# Side chain by side chain: a nanobody against a stress-response barrel protein

Our target was the stress-response A/B barrel domain-containing protein from Myxococcia.

Target sequence: MIERIVLFKLKEEHCNDAARAEFAERTRNDLGALKGVRSVSVGVPADEASEASWDISIVVRFDSMDDVRRYISDPEHRAYVDGYAAPRIEVRKAWNFEV

Starting nanobody, numbered sequentially along the chain: QVQLVETGGGLVQPGGSLRLSCAASGFRFDFATMGWARQVPGKGLEWVSYIYDDDFTEYQDSVKGRFTISRDNAKSTVYLQMNSLKPEDTAVYYCATYRYDVEEGRLVASWGQGTQVTVSS

Folding the sequences together gives this model.
């Protein structure tokens, strides 16, 4: 099983509680429906120190790295990234772990 | 406006090398899947290689071990290093990306103008 962890820092105009909550809900809905996704968890900062670091956390689980590759290039995933996420994000970091 | 501009094509002998470059603009390059496709004379368009936004790479079997795709996000540029070239690699090489076009509300492929690679003795 693969656990993909993604962190986003949002553009400054989106660094507020309402914008983070909206981003997280859209992300849960869009990514949770994709092929090969076993589960998705999306978080917002729990305290002020965390707000200073990252605005959005995403944990997505897959059966294999082949599923991760198909997910990354899936047209519906590209729709989320290009149409929603990318215009709102300042920085992205992502990792894939075996679990 | 999405723009993809390929350079680096040319005439080489079998066994030679070329490095293709593709300068990209008009979209968020660091989140894009980038790739190369080729139009072989008398055949349809076929994919060659692509590189994901997290730097995973894939290659057509006929080019594995000979071609290397890479990207430089700071320069918004994708590269294709082609080694051990064969006459069968003769084609027009296109840089490509897939992206969701917000204005059109659908996924679109965007292509460069292509660069000719000719492998001939």
């Amino acid at each position: 099983m693969i656990e993909r962890i993604v962190l986003f820092k949002l553009k400054e105009e989106h660094c507020n509680d309402a914008a983070r909550a909206e981003f997280a809900e859209r992300t849960r809905n869009d990514l949770g429906a994709l092929k090969g996704v076993r589960s998705v968890s999306v978080g917002v900062p729990a305290d002020e120190a965390s707000e200073a670091s990252w605005d959005i956390s995403i944990v997505v689980r897959f059966d294999s790295m082949d599923d991760v590759r198909r997910y990354i290039s899936d047209p519906e995933h590209r729709a989320y990234v290009d149409g929603y996420a990318a215009p709102r994000i300042e920085v992205r970091k992502a990792w894939n772990f075996e679990v | 406006q999405v723009q993809l501009v390929e350079t680096g094509g040319g005439l080489v002998q079998p066994g030679g090398s070329l490095r293709l470059s593709c300068a990209a603009s008009g979209f968020r390059f660091d989140f894009a899947t980038m790739g190369w496709a080729r139009q072989v004379p008398g055949k349809g368009l076929e994919w060659v290689s692509y590189i994901y936004d997290d730097d995973f790479t894939e290659y057509q079997d006929s080019v594995k071990g000979r071609f290397t795709i890479s990207r430089d996000n700071a320069k918004s540029t994708v590269y294709l290093q082609m080694n051990s070239l064969k006459p069968e690699d003769t084609a027009v090489y296109y840089c490509a990306t897939y992206r969701y076009d917000v204005e059109e509300g659908r996924l679109v492929a965007s292509w460069g103008q292509g660069t000719q690679v000719t492998v001939s003795s």

All structures and binding outcomes here were computed predictions rather than measurements.

## 1. Y100→L

The modeled complex suggested that Y100→L, in the binder's CDR3, loosened binding relative to the starting design, our current lead. The tyrosine had rested against target A79 and D82, with a backbone hydrogen bond to D82. With leucine, the binder could not be placed reliably, so the broad aromatic ring probably mattered.

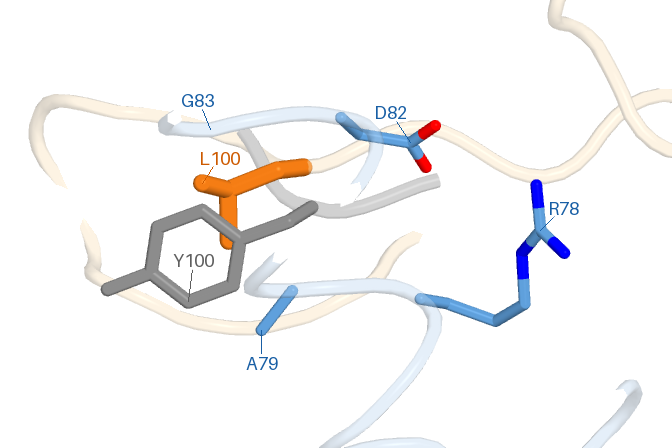
Y100→L beside target R78, A79, D82 and G83, with the old side chain gray, the new one orange and target residues blue. In every panel, a dashed line is a polar contact in that particular model; some don't hold up in repeat predictions, and the text doesn't count them.

## 2. F56→W

Carrying F56→W in CDR2, the binder formed a predicted interaction that roughly matched the current lead's. Phenylalanine had touched target M65, R69 and I72. Tryptophan kept only R69, and binder Y52 left target S73. The larger ring bought us nothing and was dropped.

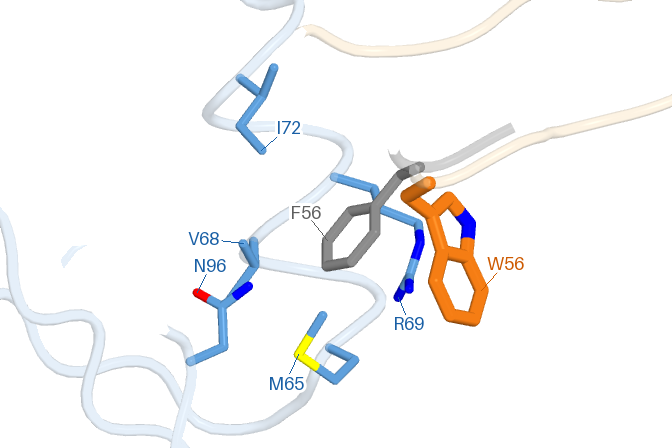
F56→W with target M65, R69 and I72.

## 3. F31→L

The F31→L form was predicted to grip about as tightly as the current lead, which stayed. In CDR1, leucine preserved packing against target A86 and I89 but lost R92 and a backbone hydrogen bond to R78. Apparently this nonpolar patch did not require a ring.

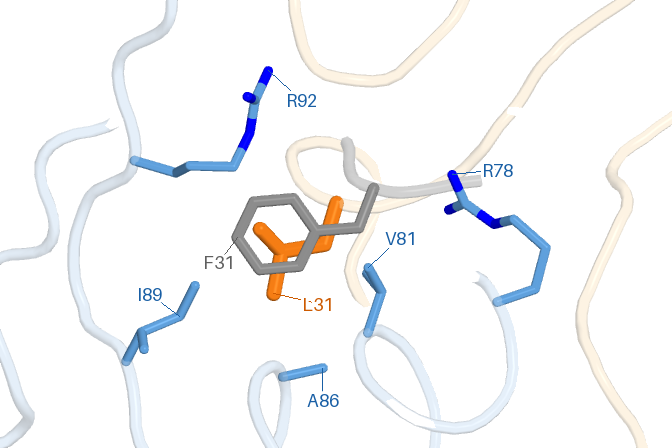
F31→L with target R78, A86, I89 and R92.

## 4. F31→D/Y52→T

With F31→D/Y52→T, the computed complex appeared less stable than the current lead. F31 had covered target A86, I89 and R92, and CDR2's Y52 had covered I72 and S73; now no dependable pose emerged. A charge on a nonpolar patch may have been costly, but we could not separate that from shortening residue 52.

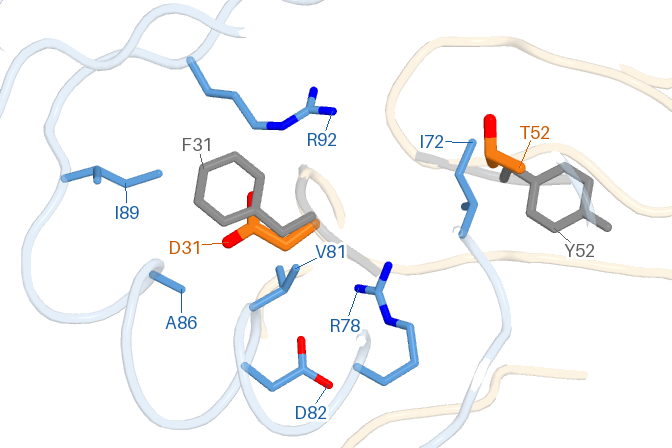
F31→D/Y52→T with target I72, A86, I89 and R92.

## 5. Y100→E

Modeling suggested that Y100→E weakened binding compared with the current lead. Where tyrosine had lain against target A79 and D82, glutamate gave no trustworthy arrangement. Repulsion from D82 was possible, but since neutral leucine also fared worse, losing the ring was the simpler inference.

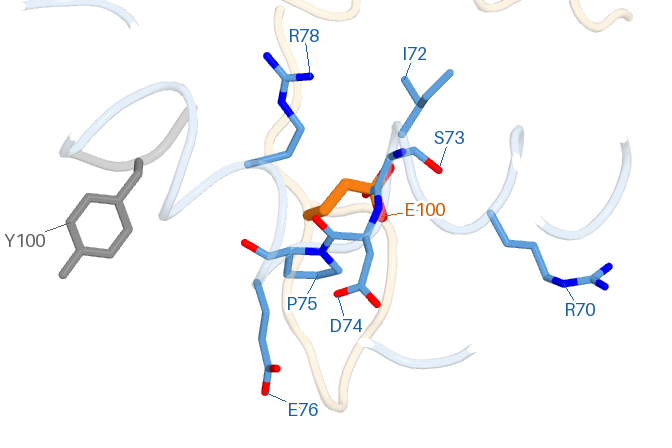
Y100→E laid onto the current lead's pose, near target S73, P75, E76 and R78.

## 6. D30→Q/F31→L/Y52→K

Carrying D30→Q/F31→L/Y52→K, the binder had a far weaker predicted interaction than the current lead, and its placement was uncertain. D30 had only grazed target R92, and F31→L alone had been tolerated. Suspicion therefore fell on lysine replacing the ring against target I72 and S73, though no mutant isolated it.

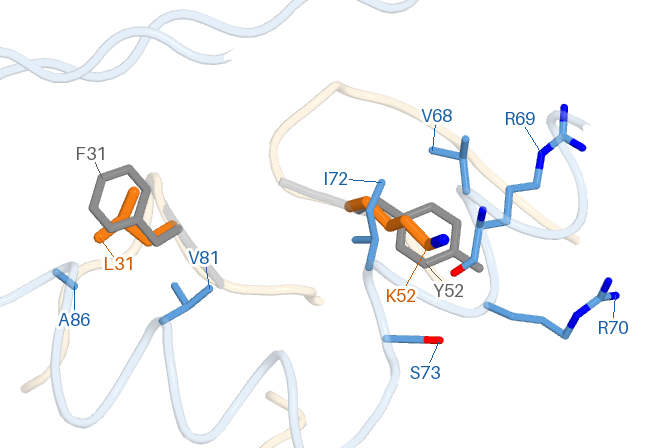
F31→L/Y52→K laid onto the current lead's pose, near target R69, I72, S73 and A86.

## 7. T33→L/D53→S

The T33→L/D53→S form was expected to hold on about as tightly as the current lead, and was set aside. Residue 33 traded a faint touch on target R78 for one on S73. Serine 53 hydrogen-bonded to target R92 but lacked aspartate's salt bridges to R78 and R92. Those bridges seemed dispensable, unless leucine compensated.

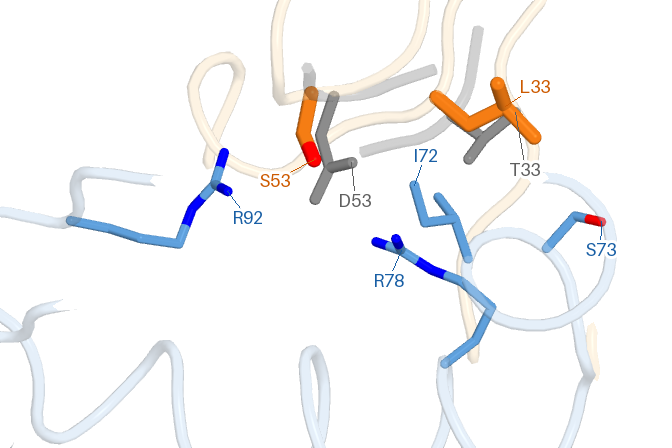
T33→L/D53→S with target I72, S73, R78 and R92.

## 8. R28→F/D54→N/Y98→W

With R28→F/D54→N/Y98→W, the modeled complex looked about as stable as the current lead, which remained. Residue 28 exchanged hydrogen bonds to the target backbone at I89 and E90 for packing on A86 and P87. Neutral N54 lost the salt bridge to target R4, and residue 98 still just brushed D82. Binder E58 gained a salt bridge to target R69, so gains and losses perhaps canceled.

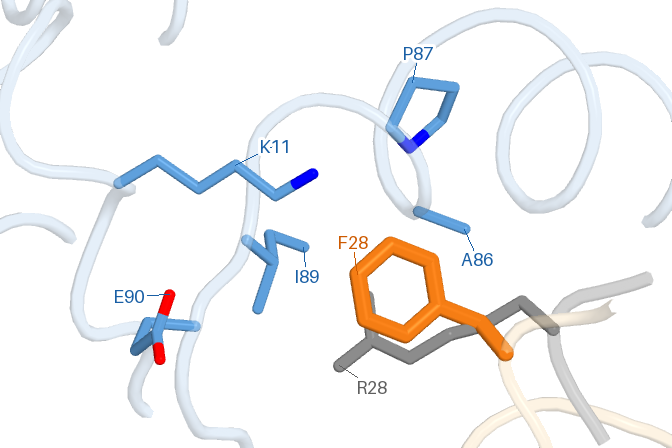
R28→F with target A86, P87, I89 and E90.

## 9. Y98→P/V102→P

The model suggested that Y98→P/V102→P left binding essentially unchanged, so the current lead stood. These CDR3 residues had only skimmed target D82 and G83, respectively, and neither proline made lasting contact. Proline restricts the backbone, yet these peripheral positions seemed to accept it.

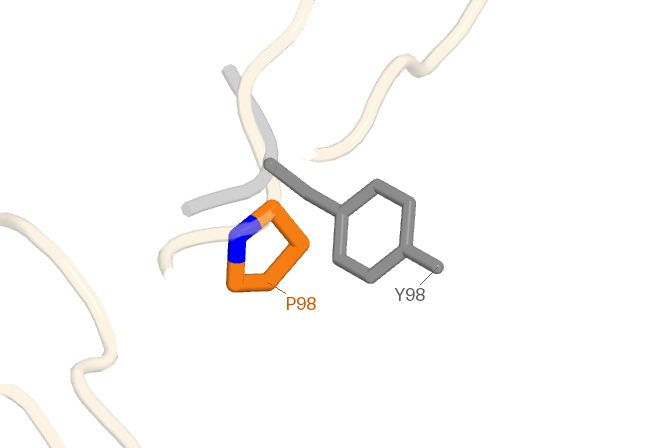
Y98→P, with no target residue near enough to draw.

## 10. F31→L/V102→P

The F31→L/V102→P form had much the same predicted grip as the current lead and was not kept. Leucine retained phenylalanine's contacts and added target V81, while proline lost a faint touch on G83. Elsewhere, binder Y52, D53 and F56 lost links to target S73, R78 and I72, respectively, at no evident net cost.

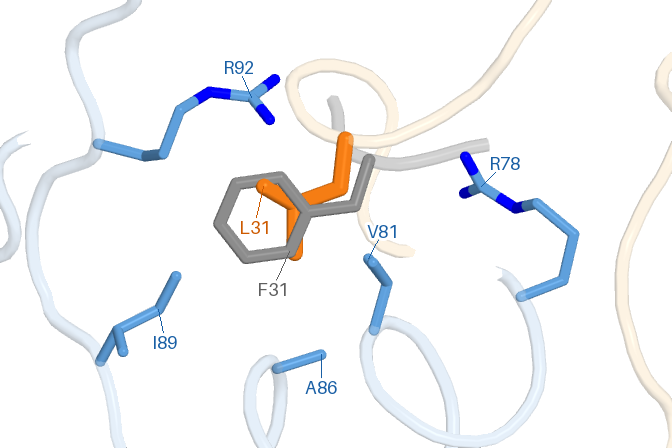
F31→L with target V81, A86, I89 and R92.

## 11. Y52→L

Carrying Y52→L, the computed complex appeared about as stable as the current lead, which stayed. Leucine held target I72 but released S73, and binder F56 slipped off target M65 and I72. A nonpolar contact with I72 may have been all that position 52 needed.

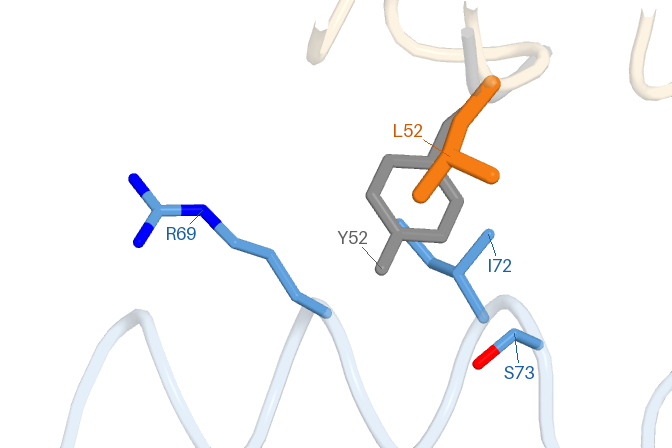
Y52→L with target R69, I72 and S73.

## 12. T33→I

The modeled complex suggested that T33→I tightened binding, and this mutant became the current lead. In CDR1, threonine had scarcely reached target R78, whereas isoleucine packed against it. Why put a hydrocarbon beside arginine? Arginine's charge sits on a nonpolar stalk, and isoleucine, branched like threonine but larger and without the hydroxyl, plausibly offered it more surface.

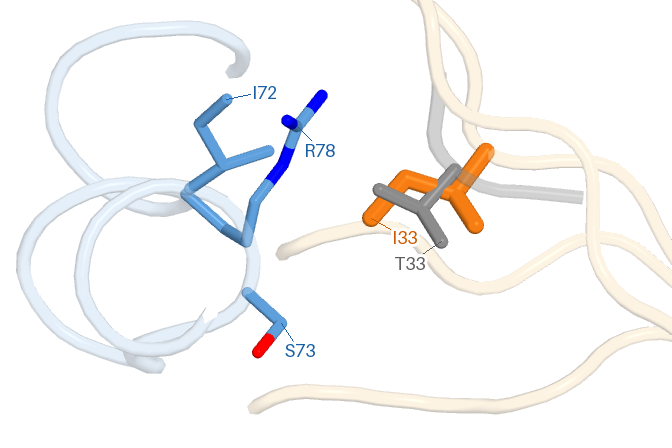
T33→I with target I72, S73 and R78.

## 13. F31→L/F56→L

Carrying F31→L/F56→L, the binder formed a stronger predicted interaction than the current lead, and both substitutions joined I33. L31 kept the ring's contacts except target V81. F56 had by now only grazed target R69, while L56 settled against M65. Binder I33 also gained target I72, Y52 gained R69, and D53 formed a salt bridge to R4. Smaller side chains perhaps let the loops seat better, though neither substitution was tested alone in this background.

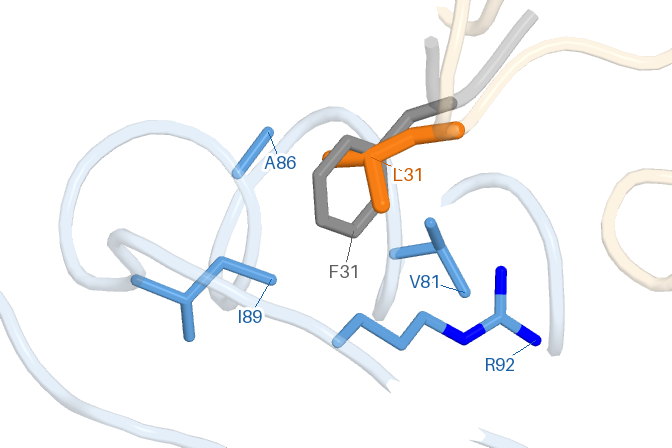
F31→L with target V81, A86, I89 and R92.

## 14. Y98→R/V108→I

The Y98→R/V108→I form was predicted to grip more tightly and became the current lead. Arginine lost tyrosine's marginal contact with target D82, and residue 108 made no persistent contact before or after. The contacts did not explain this gain.

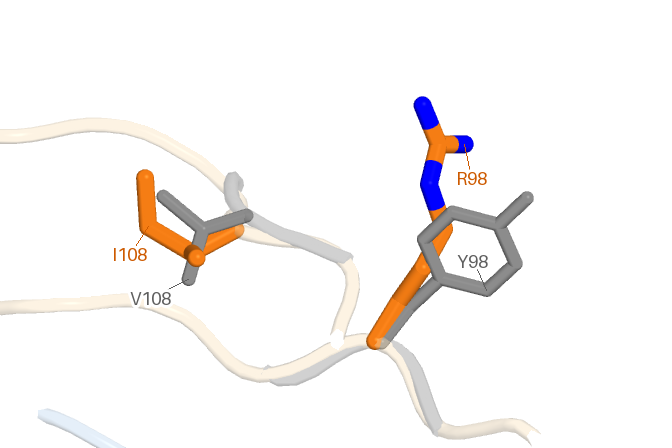
Y98→R/V108→I, with no target residue near enough to draw.

## 15. D30→W/I33→V/L56→M

With D30→W/I33→V/L56→M, the modeled complex appeared far less stable than the current lead. Yet tryptophan spread over target I89, E90 and R92, where aspartate had hardly reached, and methionine added I72 to leucine's M65 and R69. What was lost? I33 had packed against target I72, S73 and R78, while the shorter valine merely brushed R78. Binder L31 also left target R92, and binder R28 approached the like-charged target K11. Lost packing at 33 fitted the earlier isoleucine result, but any of the substitutions could have contributed.

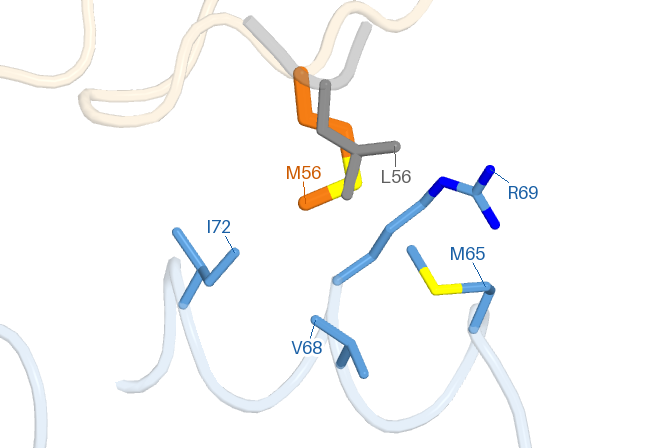
L56→M with target M65, V68, R69 and I72.

## 16. D54→E/R98→S/A109→P

Modeling suggested that D54→E/R98→S/A109→P tightened binding over the current lead, and all three were carried forward. Glutamate gave up aspartate's salt bridge to target R4 and hydrogen bond to N96. Serine 98 gained a light touch on target D82, and residue 109 still had no steady contact. Binder D30 and T57 gained backbone hydrogen bonds to target R92 and R69, respectively, while binder D53 lost its hold on R92. The loops may have resettled, but no single substitution could take the credit.

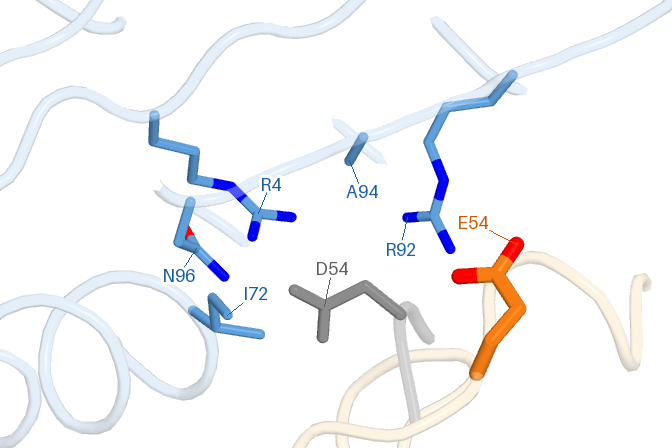
D54→E with target R4, R92, A94 and N96.

## 17. L31→F/L107→S

The modeled complex indicated that L31→F/L107→S greatly loosened binding relative to the current lead. Phenylalanine reproduced leucine's contacts at 31. In CDR3, however, L107 had leaned on target P75 and R78, and small, polar serine held neither. That lost packing was the likelier cause, although L107→S was never tried alone.

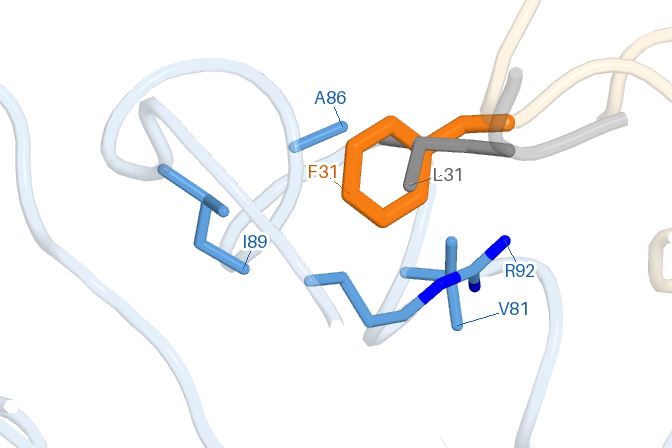
L31→F with target V81, A86, I89 and R92.

## What the target favored

The best design was mutant 16, predicted to bind far better than the start and with a confidently modeled interface. It carried F31→L/T33→I/D54→E/F56→L/Y98→S/V108→I/A109→P.

Final sequence: QVQLVETGGGLVQPGGSLRLSCAASGFRFDLAIMGWARQVPGKGLEWVSYIYDEDLTEYQDSVKGRFTISRDNAKSTVYLQMNSLKPEDTAVYYCATSRYDVEEGRLIPSWGQGTQVTVSS

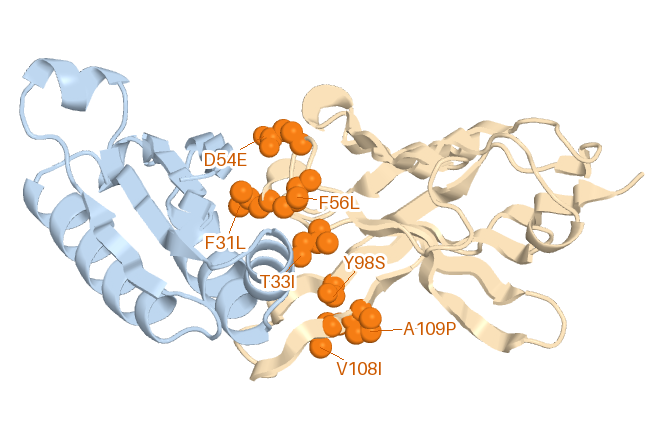
The final complex, with the target pale blue, the binder pale orange and side chains that differ from the start as orange spheres.

So what did this target want? The predictions favored nonpolar side chains fitted against its helices. Isoleucine at binder position 33, the only isolated gain, spanned target I72, S73 and R78. Leucine sufficed at 31 for target V81, A86, I89 and R92, and at 56 for M65 and R69. Position 52 accepted tyrosine or leucine against target I72. In CDR3, the models favored keeping Y100 on target R78, A79 and D82, and L107 on P75 and R78.

Around that core lay backbone hydrogen bonds involving binder R28, D30 and T57, and a salt bridge from binder D53 to target R4, although individual salt bridges seemed negotiable. The predictions argued against removing the ring at 100 and, less certainly because the substitutions came in groups, against shortening I33 or putting polar or charged side chains at 31, 52 or 107. Added bulk alone earned nothing at 56; fit seemed to matter more than size.